User: My target is a GCN5-related N-acetyltransferase from Rhodothermales, possibly just one domain of it.

Target sequence: MTNERFHRRRRLVETMEHLAEVELPAQAKSDARYPVTEDHCFKRIAFDAAVGRKWDASVQRPFYRYATDEQLATAIDVLRSMREQPDRANALNRKSLSYRRSS

Starting nanobody: EVQLVESGGGVVQPGRSLRLSCAASGFSISGSTMSWVRQAPGKGLEWIGDIFAGGVPVYNPSLKSLVTISRDDSTNTLYLQMNSLRAEDTAIYYCAKITFGDDGSTALWGKGTLVTVSS

Folding the sequences together gives this model.
Amino acid sequence: MTNERFHRRRRLVETMEHLAEVELPAQAKSDARYPVTEDHCFKRIAFDAAVGRKWDASVQRPFYRYATDEQLATAIDVLRSMREQPDRANALNRKSLSYRRSS
Amino acid sequence: EVQLVESGGGVVQPGRSLRLSCAASGFSISGSTMSWVRQAPGKGLEWIGDIFAGGVPVYNPSLKSLVTISRDDSTNTLYLQMNSLRAEDTAIYYCAKITFGDDGSTALWGKGTLVTVSS
């Protein structure tokens, strides 16, 4: 395990948290096109998308600690997609909720 | 050389199904977000859907019931399955690699494949 990998992981977690906790909630509060407004909702959506199912059925809580570097990077991509395109947030939220309807 | 090449296009009758392929060379699609977009004659680009590195697709709501996007990272290939094709589905279909950044996203586009839905 290299120092570069540890620093990369820290940057991934910080980026993910900023997007989910600051940027998206602020944007969603001023844009009615978003289906959710709270950080834990954006995290649910992003983490489910990164894992391909209800995320905590596959990844131990908390996500930032136990997810792979690839899963974290994918969650960031999902968060950025939702920031750029509110209609993607709607589609992703519907998918995330669908993972929970059958349980 | 880095490129995306679509295939599987052609003339098809209404009501039929068609599967398009997108072969990547010069890079691995593993870890990348991939996308399908189309452009009908005289129209702008229409987003079909994205597929994230985890294999989770998200679709344009107006097309969701008609399309399926999948990826095979081991063969470096992206797929678009289209069902119940209509004349309005006539378009050039492009695949793309999407890179998300702080200032927005950028795309590496394929060359496109023409699908003509005609009697």
């Amino acid at each position: 395990m290299t120092n570069e990998r540890f620093h990369r992981r820290r940057r991934l977690v910080e980026t993910m948290e900023h997007l989910a906790e600051v940027e998206l909630p602020a944007q969603a509060k001023s844009d009615a096109r978003y289906p959710v407004t709270e950080d834990h909702c954006f995290k649910r959506i992003a983490f489910d998308a990164a894992v391909g199912r209800k995320w905590d059925a596959s990844v131990q809580r908390p996500f930032y600690r136990y997810a792979t570097d690839e899963q974290l990077a994918t969650a960031i991509d999902v968060l950025r997609s939702m920031r750029e395109q509110p209609d993607r947030a709607n589609a992703l939220n519907r998918k995330s909720l669908s993972y929970r309807r059958s349980s | 050389e880095v490129q995306l090449v679509e295939s599987g296009g052609g003339v098809v009758q209404p009501g039929r199904s068609l599967r398009l392929s997108c072969a990547a060379s010069g890079f691995s699609i593993s870890g990348s977000t991939m996308s399908w977009v189309r452009q009908a004659p005289g129209k702008g680009l229409e987003w079909i859907g994205d597929i994230f590195a985890g294999g989770v697709p998200v679709y344009n709501p107006s097309l969701k019931s008609l399309v399926t996007i999948s990826r095979d990272d081991s063969t470096n290939t992206l797929y678009l399955q289209m069902n119940s094709l209509r004349a309005e589905d006539t378009a050039i279909y492009y695949c793309a690699k999407i890179t998300f950044g702080d200032d927005g996203s950028t795309a590496l586009w394929g060359k496109g494949t023409l699908v003509t839905v005609s009697s």

Where does the binder sit?

Expert: On a mostly helical surface, where target Val78, Ala91 and Leu92 lie among charged residues such as Asp77, Arg80, Arg83, Glu84 and Arg88. Every structure and binding verdict here is computed from a model, not measured. Numbering is sequential along each chain, with no antibody scheme, and "the parent" means the best design so far.

User: Binder Phe52 in CDR2 contacts target Asp77, Val78, Ser81 and Leu92, while Phe100 in CDR3 lies against target Asp77, Arg80 and Ser81. Does F52I/F100W reduce binding?

Expert: Yes, predicted binding falls sharply, and no reliable pose emerges. Losing one ring or enlarging the other could spoil the fit.

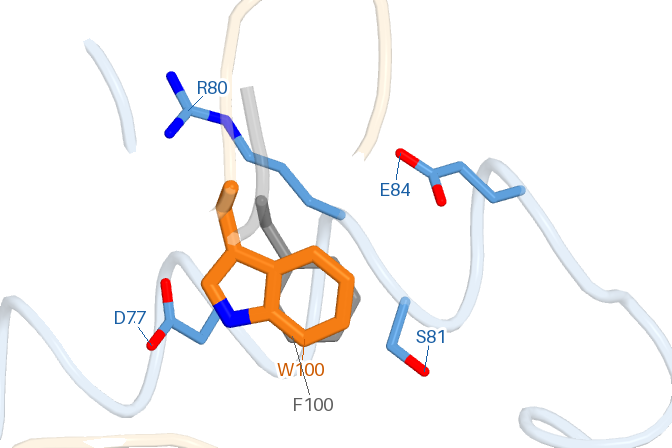
F100W is overlaid on the parent's pose near target Asp77 and Arg80, with the old side chain gray, the new orange and target residues blue. In every panel, a dashed line is a polar contact in that particular model; the text goes by what most predictions agree on, which may be fewer bonds.

User: Binder Thr33 in CDR1 grazes target Asp77, which binder Phe52 also contacts. With T33I/F52Y, would binding stay the same?

Expert: No, it is predicted to drop steeply, leaving the placement uncertain. The added hydroxyl may not fit beside target Val78 and Leu92, though binder Ile33 could also contribute.

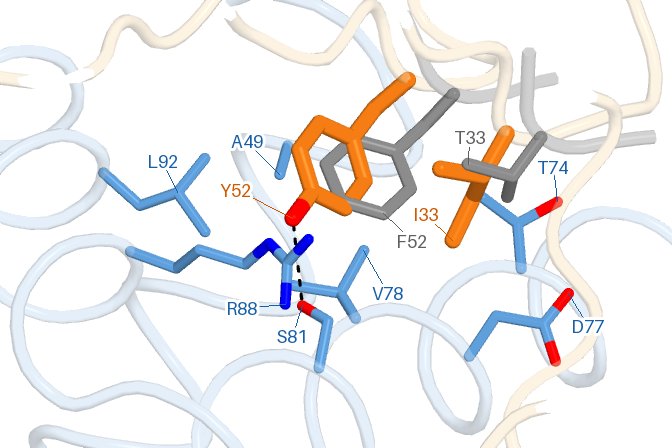
T33I/F52Y is shown with target Asp77, Val78, Ser81 and Leu92.

User: Binder Pro57 has no stable contact, and Phe100 makes a backbone hydrogen bond to target Arg80. Is P57T/F100Y weaker, as my colleague thinks?

Expert: No, predicted binding is comparable, and the parent stays. Binder Thr57 gains a backbone hydrogen bond to target Lys95, while Tyr100 reaches target Glu84 but loses the Arg80 bond. These changes may cancel out.

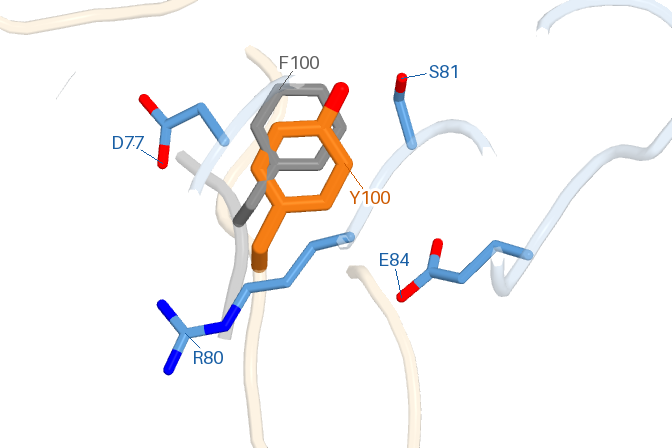
F100Y is shown with target Asp77, Arg80, Ser81 and Glu84.

User: Binder Val56 in CDR2 rests on target Ala49, and Phe100 on the helix around target Arg80. Does V56F/F100L reduce binding?

Expert: Yes, greatly, in the prediction. There is no dependable pose, but leucine may cover the helix less well than a flat ring does.

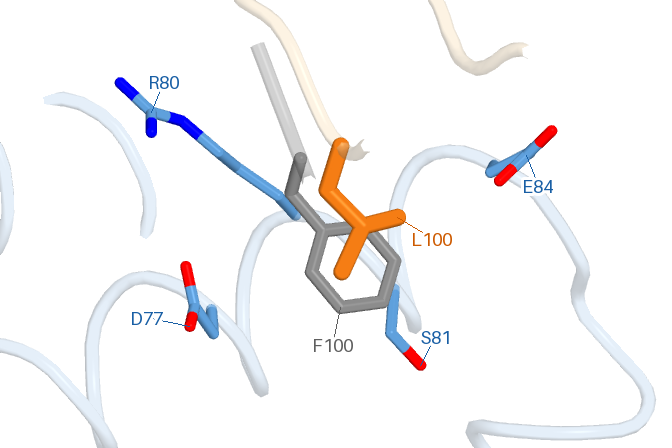
F100L appears beside target Asp77, Arg80 and Ser81.

User: Binder Asp102 forms a salt bridge with target Arg80, which binder Phe100 also touches. Would F100H/D102Q leave binding unchanged?

Expert: No, computed binding is far weaker, with no settled pose. Glutamine removes the charge and histidine makes the ring smaller and more polar, so either could be responsible.

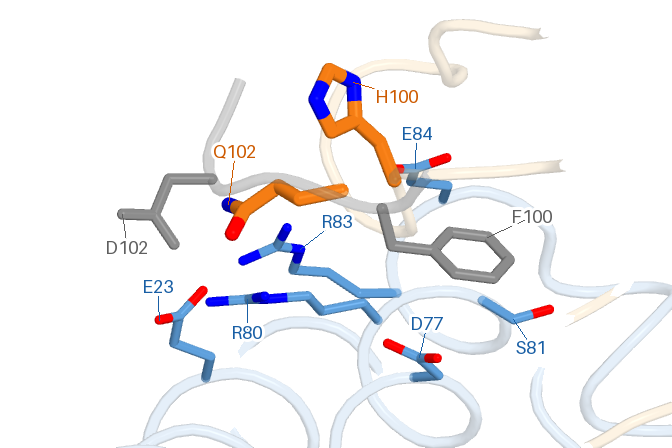
F100H/D102Q is overlaid on the parent's pose near target Arg80, Arg83 and Glu84.

User: V56E/D102S alters the binder's contacts with target Ala49 and Arg80. My colleague expects poorer binding. Do you agree?

Expert: Yes, it is predicted to be weaker. Binder Glu56 forms a salt bridge with target Lys95, but Ser102 only brushes target Arg80. The new pairing apparently fails to repay what is lost.

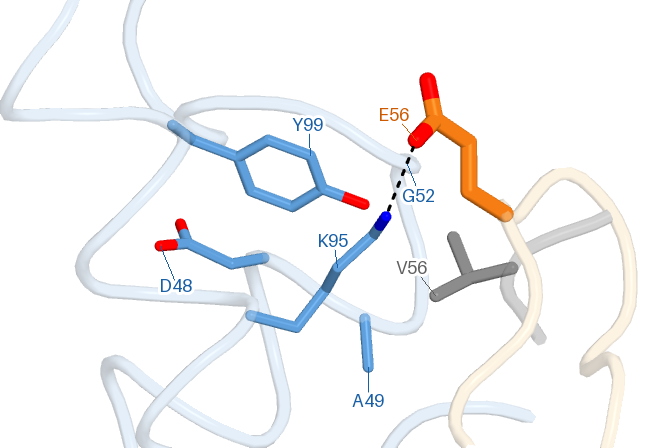
V56E is shown with target Ala49, Lys95 and Tyr99.

User: Binder Phe52 lies against target Val78 and Leu92, and Val56 against target Ala49. Does F52V/V56I reduce binding?

Expert: Yes, the predicted loss is large, and the binder cannot be placed reliably. All three variants replacing Phe52 share this result, suggesting that its ring matters, although each carries a second replacement.

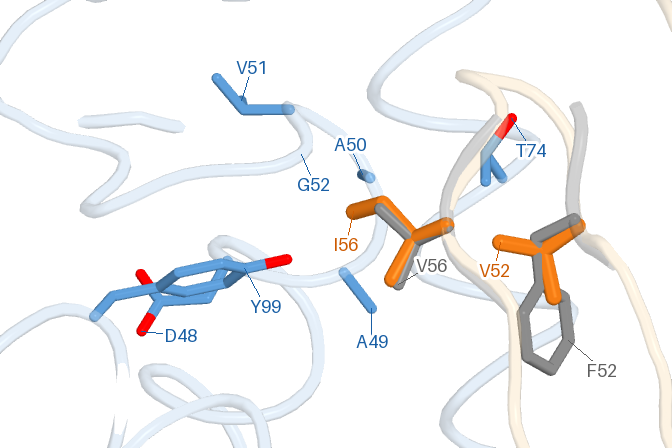
F52V/V56I is overlaid on the parent's pose near target Ala49, Gly52 and Thr74.

User: Binder Gly101 makes a backbone hydrogen bond to target Arg83, and Val56 touches target Ala49. Would binding hold with V56H/G101E?

Expert: No, it is expected to fall a long way. Without a trustworthy pose, contacts cannot explain why.

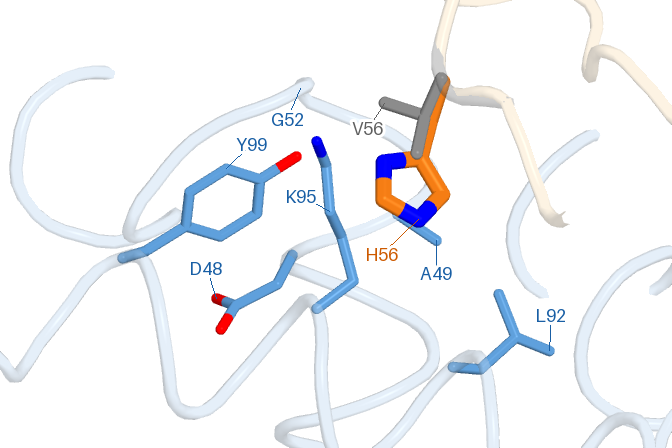
V56H is overlaid on the parent's pose near target Ala49, Leu92 and Lys95.

User: Binder Thr33 and Phe100 both meet target Asp77, the threonine only faintly. Is my colleague correct that T33H/F100Y binds more poorly?

Expert: Yes, according to the model. Binder His33 merely skims target Asp77, Ser81 and Arg88, while Tyr100 again reaches target Glu84. Since tyrosine is tolerated alongside P57T, histidine is the likelier burden.

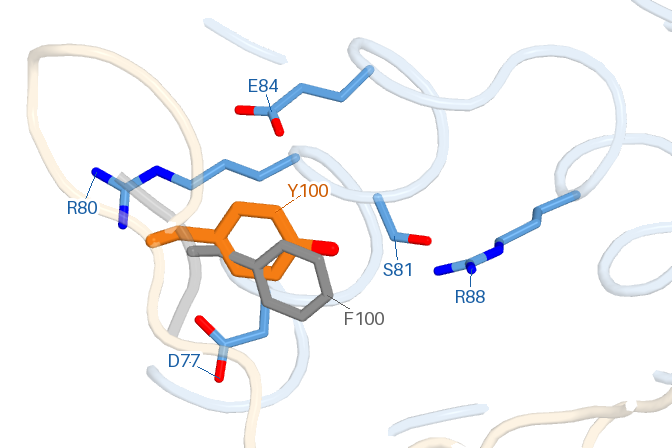
F100Y appears with target Asp77, Arg80, Glu84 and Arg88.

User: Binder Gly31 in CDR1 has no lasting contact, and Val56 sits on target Ala49. Does G31D/V56F reduce binding?

Expert: Yes, predicted binding declines. Binder Asp31 finds no partner, Phe56 touches target Ala49 and Gly52, and binder Pro61 and Ser105 gain packing against target Arg94 and Glu84, respectively. These contacts do not account for the decline.

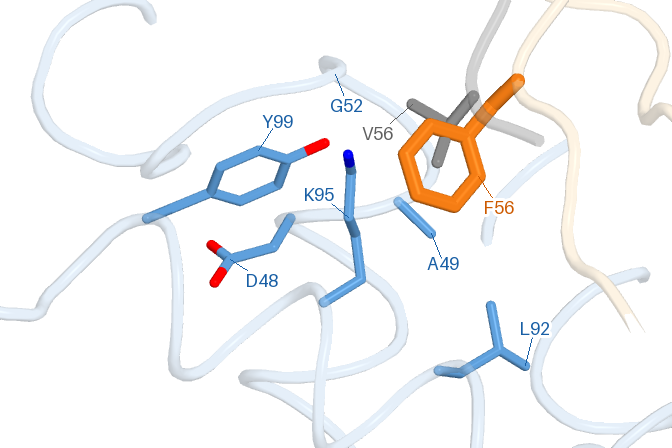
V56F is shown with target Ala49, Gly52 and Lys95.

User: Binder Asp102 pairs with target Arg80, and Ser105 hydrogen-bonds to target Glu84. If D102E/S105A were the only difference, would binding remain the same?

Expert: No, it is predicted to increase, and this variant becomes the parent. Binder Glu102 trades the salt bridge for a backbone hydrogen bond to target Arg83, and Ala105 hardly meets target Glu84. CDR3 may sit more comfortably, but the contacts alone do not explain the gain.

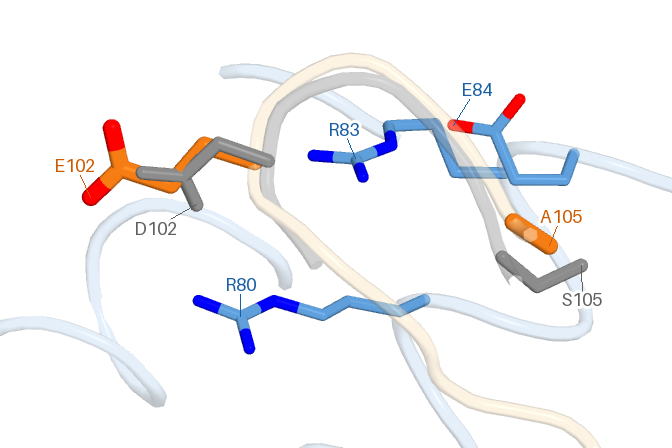
D102E/S105A is shown with target Arg80, Arg83 and Glu84.

User: In this parent, binder Val56 touches target Ala49 and Gly52, while Asp103 has no steady partner. My colleague suspects V56T/D103Y is weaker. Is it?

Expert: No, modelled binding is similar, so the parent is kept. Binder Thr56 rests on target Ala49 and hydrogen-bonds to its backbone, while Tyr103 grazes target Arg83 and Glu84. Threonine's valine-like shape probably helps it fit.

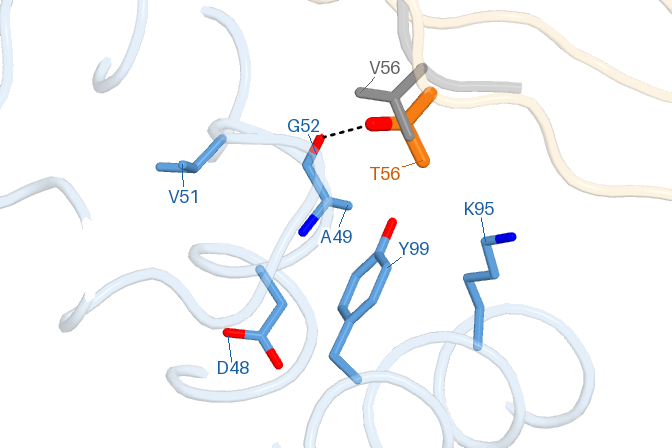
V56T appears beside target Ala49 and Gly52.

User: Binder Phe100 and Gly101 make backbone hydrogen bonds to target Arg80 and Arg83, respectively. Does F100Y/G101T reduce binding?

Expert: No, predicted binding rises greatly, and both replacements are carried forward. Binder Tyr100 loses its backbone bond but extends to target Glu84, while Thr101 keeps the bond to target Arg83. Earlier tyrosine variants show no gain, so threonine may be steadying the loop, perhaps together with tyrosine and the inherited replacements.

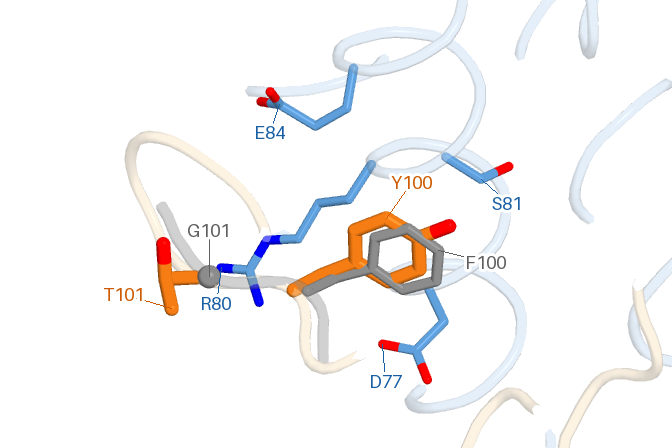
F100Y/G101T is shown with target Asp77, Arg80, Ser81 and Glu84.

User: Binder Thr33 now hydrogen-bonds to target Asp77, and Tyr100 covers target Asp77, Arg80, Ser81 and Glu84. Would T33H/Y100I leave binding as it is?

Expert: No, a large decrease is predicted. Binder His33 bonds to and packs against target Asp77, but Ile100 covers only target Arg80 and Ser81, with a backbone bond to the former. The pose shifts, and binder Glu102 loses its bond to target Arg83. A branched side chain probably cannot span the helix as the ring does, though histidine may share the blame.

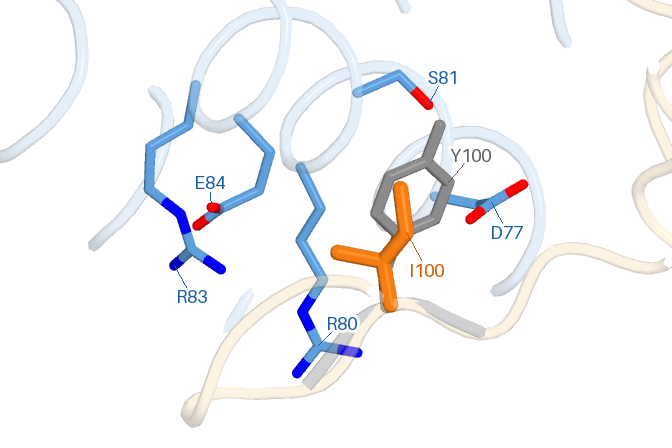
Y100I appears with target Asp77, Arg80, Ser81 and Glu84.

User: Binder Val56 contacts target Ala49, and Thr101 has its backbone bond to target Arg83. My colleague thinks V56F/T101P binds more poorly. What is your view?

Expert: The prediction agrees, by a wide margin. Binder Phe56 spreads over target Ala49, Gly52, Lys95 and Tyr99, Tyr100 gains a backbone bond to target Arg80, and Ala105 presses on target Glu84. However, binder Pro101 loses the hydrogen bond to target Arg83. Proline lacks an amide hydrogen and restricts the backbone, which may outweigh the added contacts.

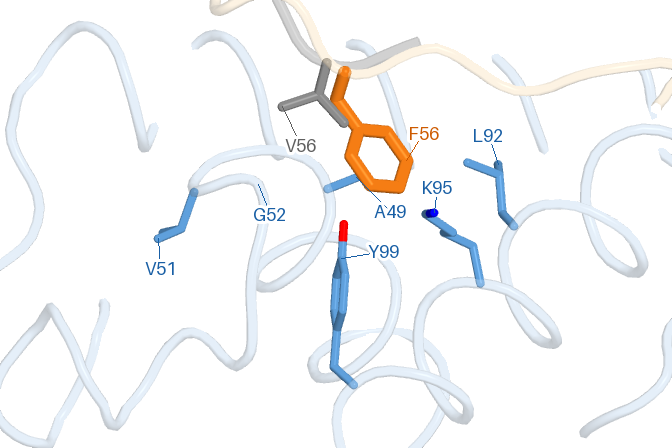
V56F is shown among target Ala49, Gly52, Lys95 and Tyr99.

User: Binder Tyr100 reaches target Glu84, and Thr101 bonds to target Arg83. Does Y100F/T101P reduce binding?

Expert: Yes, computed binding is lower. Binder Phe100 leaves target Glu84, which binder Pro101 now touches. Binder Glu102 gains salt bridges to target Arg80 and Arg83, but positions 101 and 102 both lose their backbone bonds to the latter. Those bonds may matter more than exposed charge pairs.

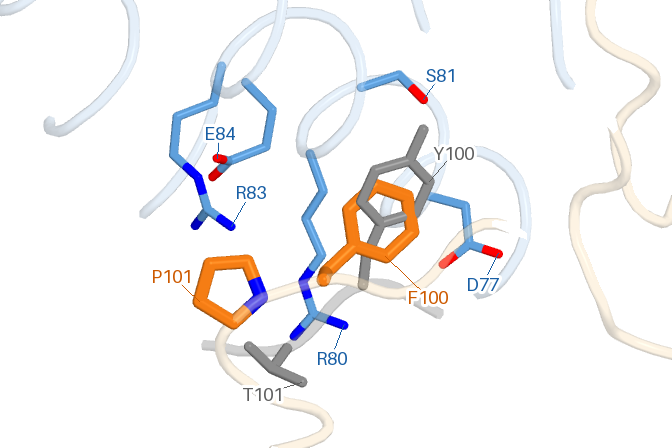
Y100F/T101P appears with target Arg80, Arg83 and Glu84.

User: Binder Thr33 hydrogen-bonds to target Asp77, and Val58 in CDR2 rests on target Ala91 and Leu92. Would binding be the same with T33V/V58I?

Expert: No, it is predicted to improve, making this variant the parent. Binder Val33 packs against target Asp77 without the hydrogen bond, and Ile58 adds contacts with target Arg88 and Lys95. The longer side chain plausibly fills spare room, though either replacement could supply the gain.

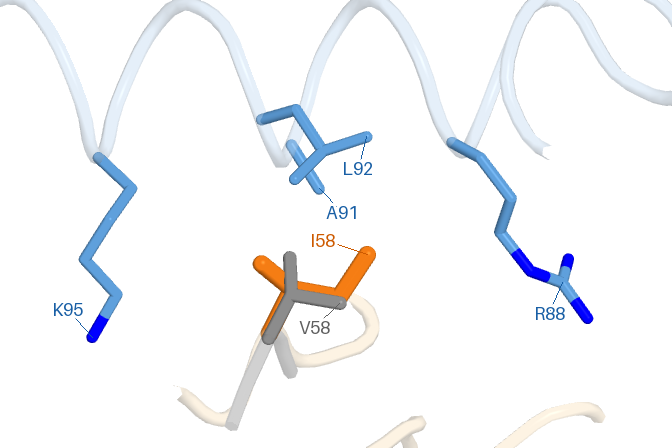
V58I is shown with target Arg88, Ala91, Leu92 and Lys95.

User: Which design is best overall?

Expert: The one carrying T33V/V58I/F100Y/G101T/D102E/S105A. Its interface is confidently modelled, and its predicted binding is far better than the starting nanobody's.

Its sequence: EVQLVESGGGVVQPGRSLRLSCAASGFSISGSVMSWVRQAPGKGLEWIGDIFAGGVPIYNPSLKSLVTISRDDSTNTLYLQMNSLRAEDTAIYYCAKITYTEDGATALWGKGTLVTVSS

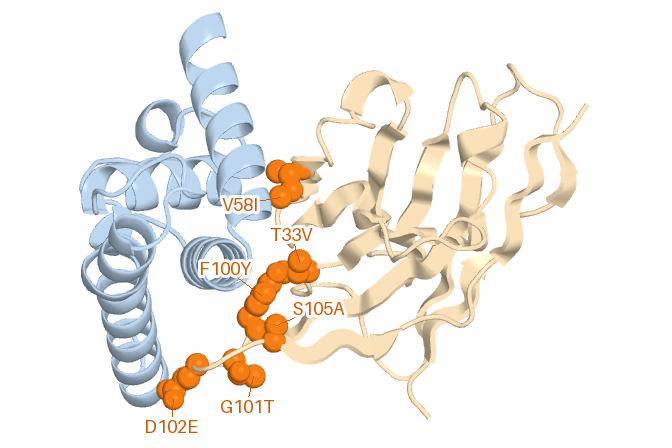
The final complex shows the target in pale blue and the binder in pale orange, with side chains that differ from the start as orange spheres.

User: What does this target want from a binder?

Expert: The predictions favor aromatic anchors: binder Phe52 against target Val78 and Leu92, and tyrosine or phenylalanine at binder position 100 along the target helix from Asp77 to Glu84. Around them, they favor modest aliphatic side chains, Val33 and Ile58, and a CDR3 carrying Thr101, Glu102 and Ala105. In the best design, binder positions 101, 102 and 104 make backbone hydrogen bonds to target Arg83. Binder Trp47 and Asp50 hold target Arg88 through packing and a salt bridge, though neither is tested by replacement.

The predictions argue against replacing binder Phe52, and against tryptophan, histidine or aliphatic residues at 100, proline or glutamate at 101, and histidine at 33. Binder position 56 fares best when small, as valine or threonine. Because the replacements all come in pairs, these preferences are inferences, but they suggest that snug packing and backbone hydrogen bonds count for more here than added bulk or extra salt bridges.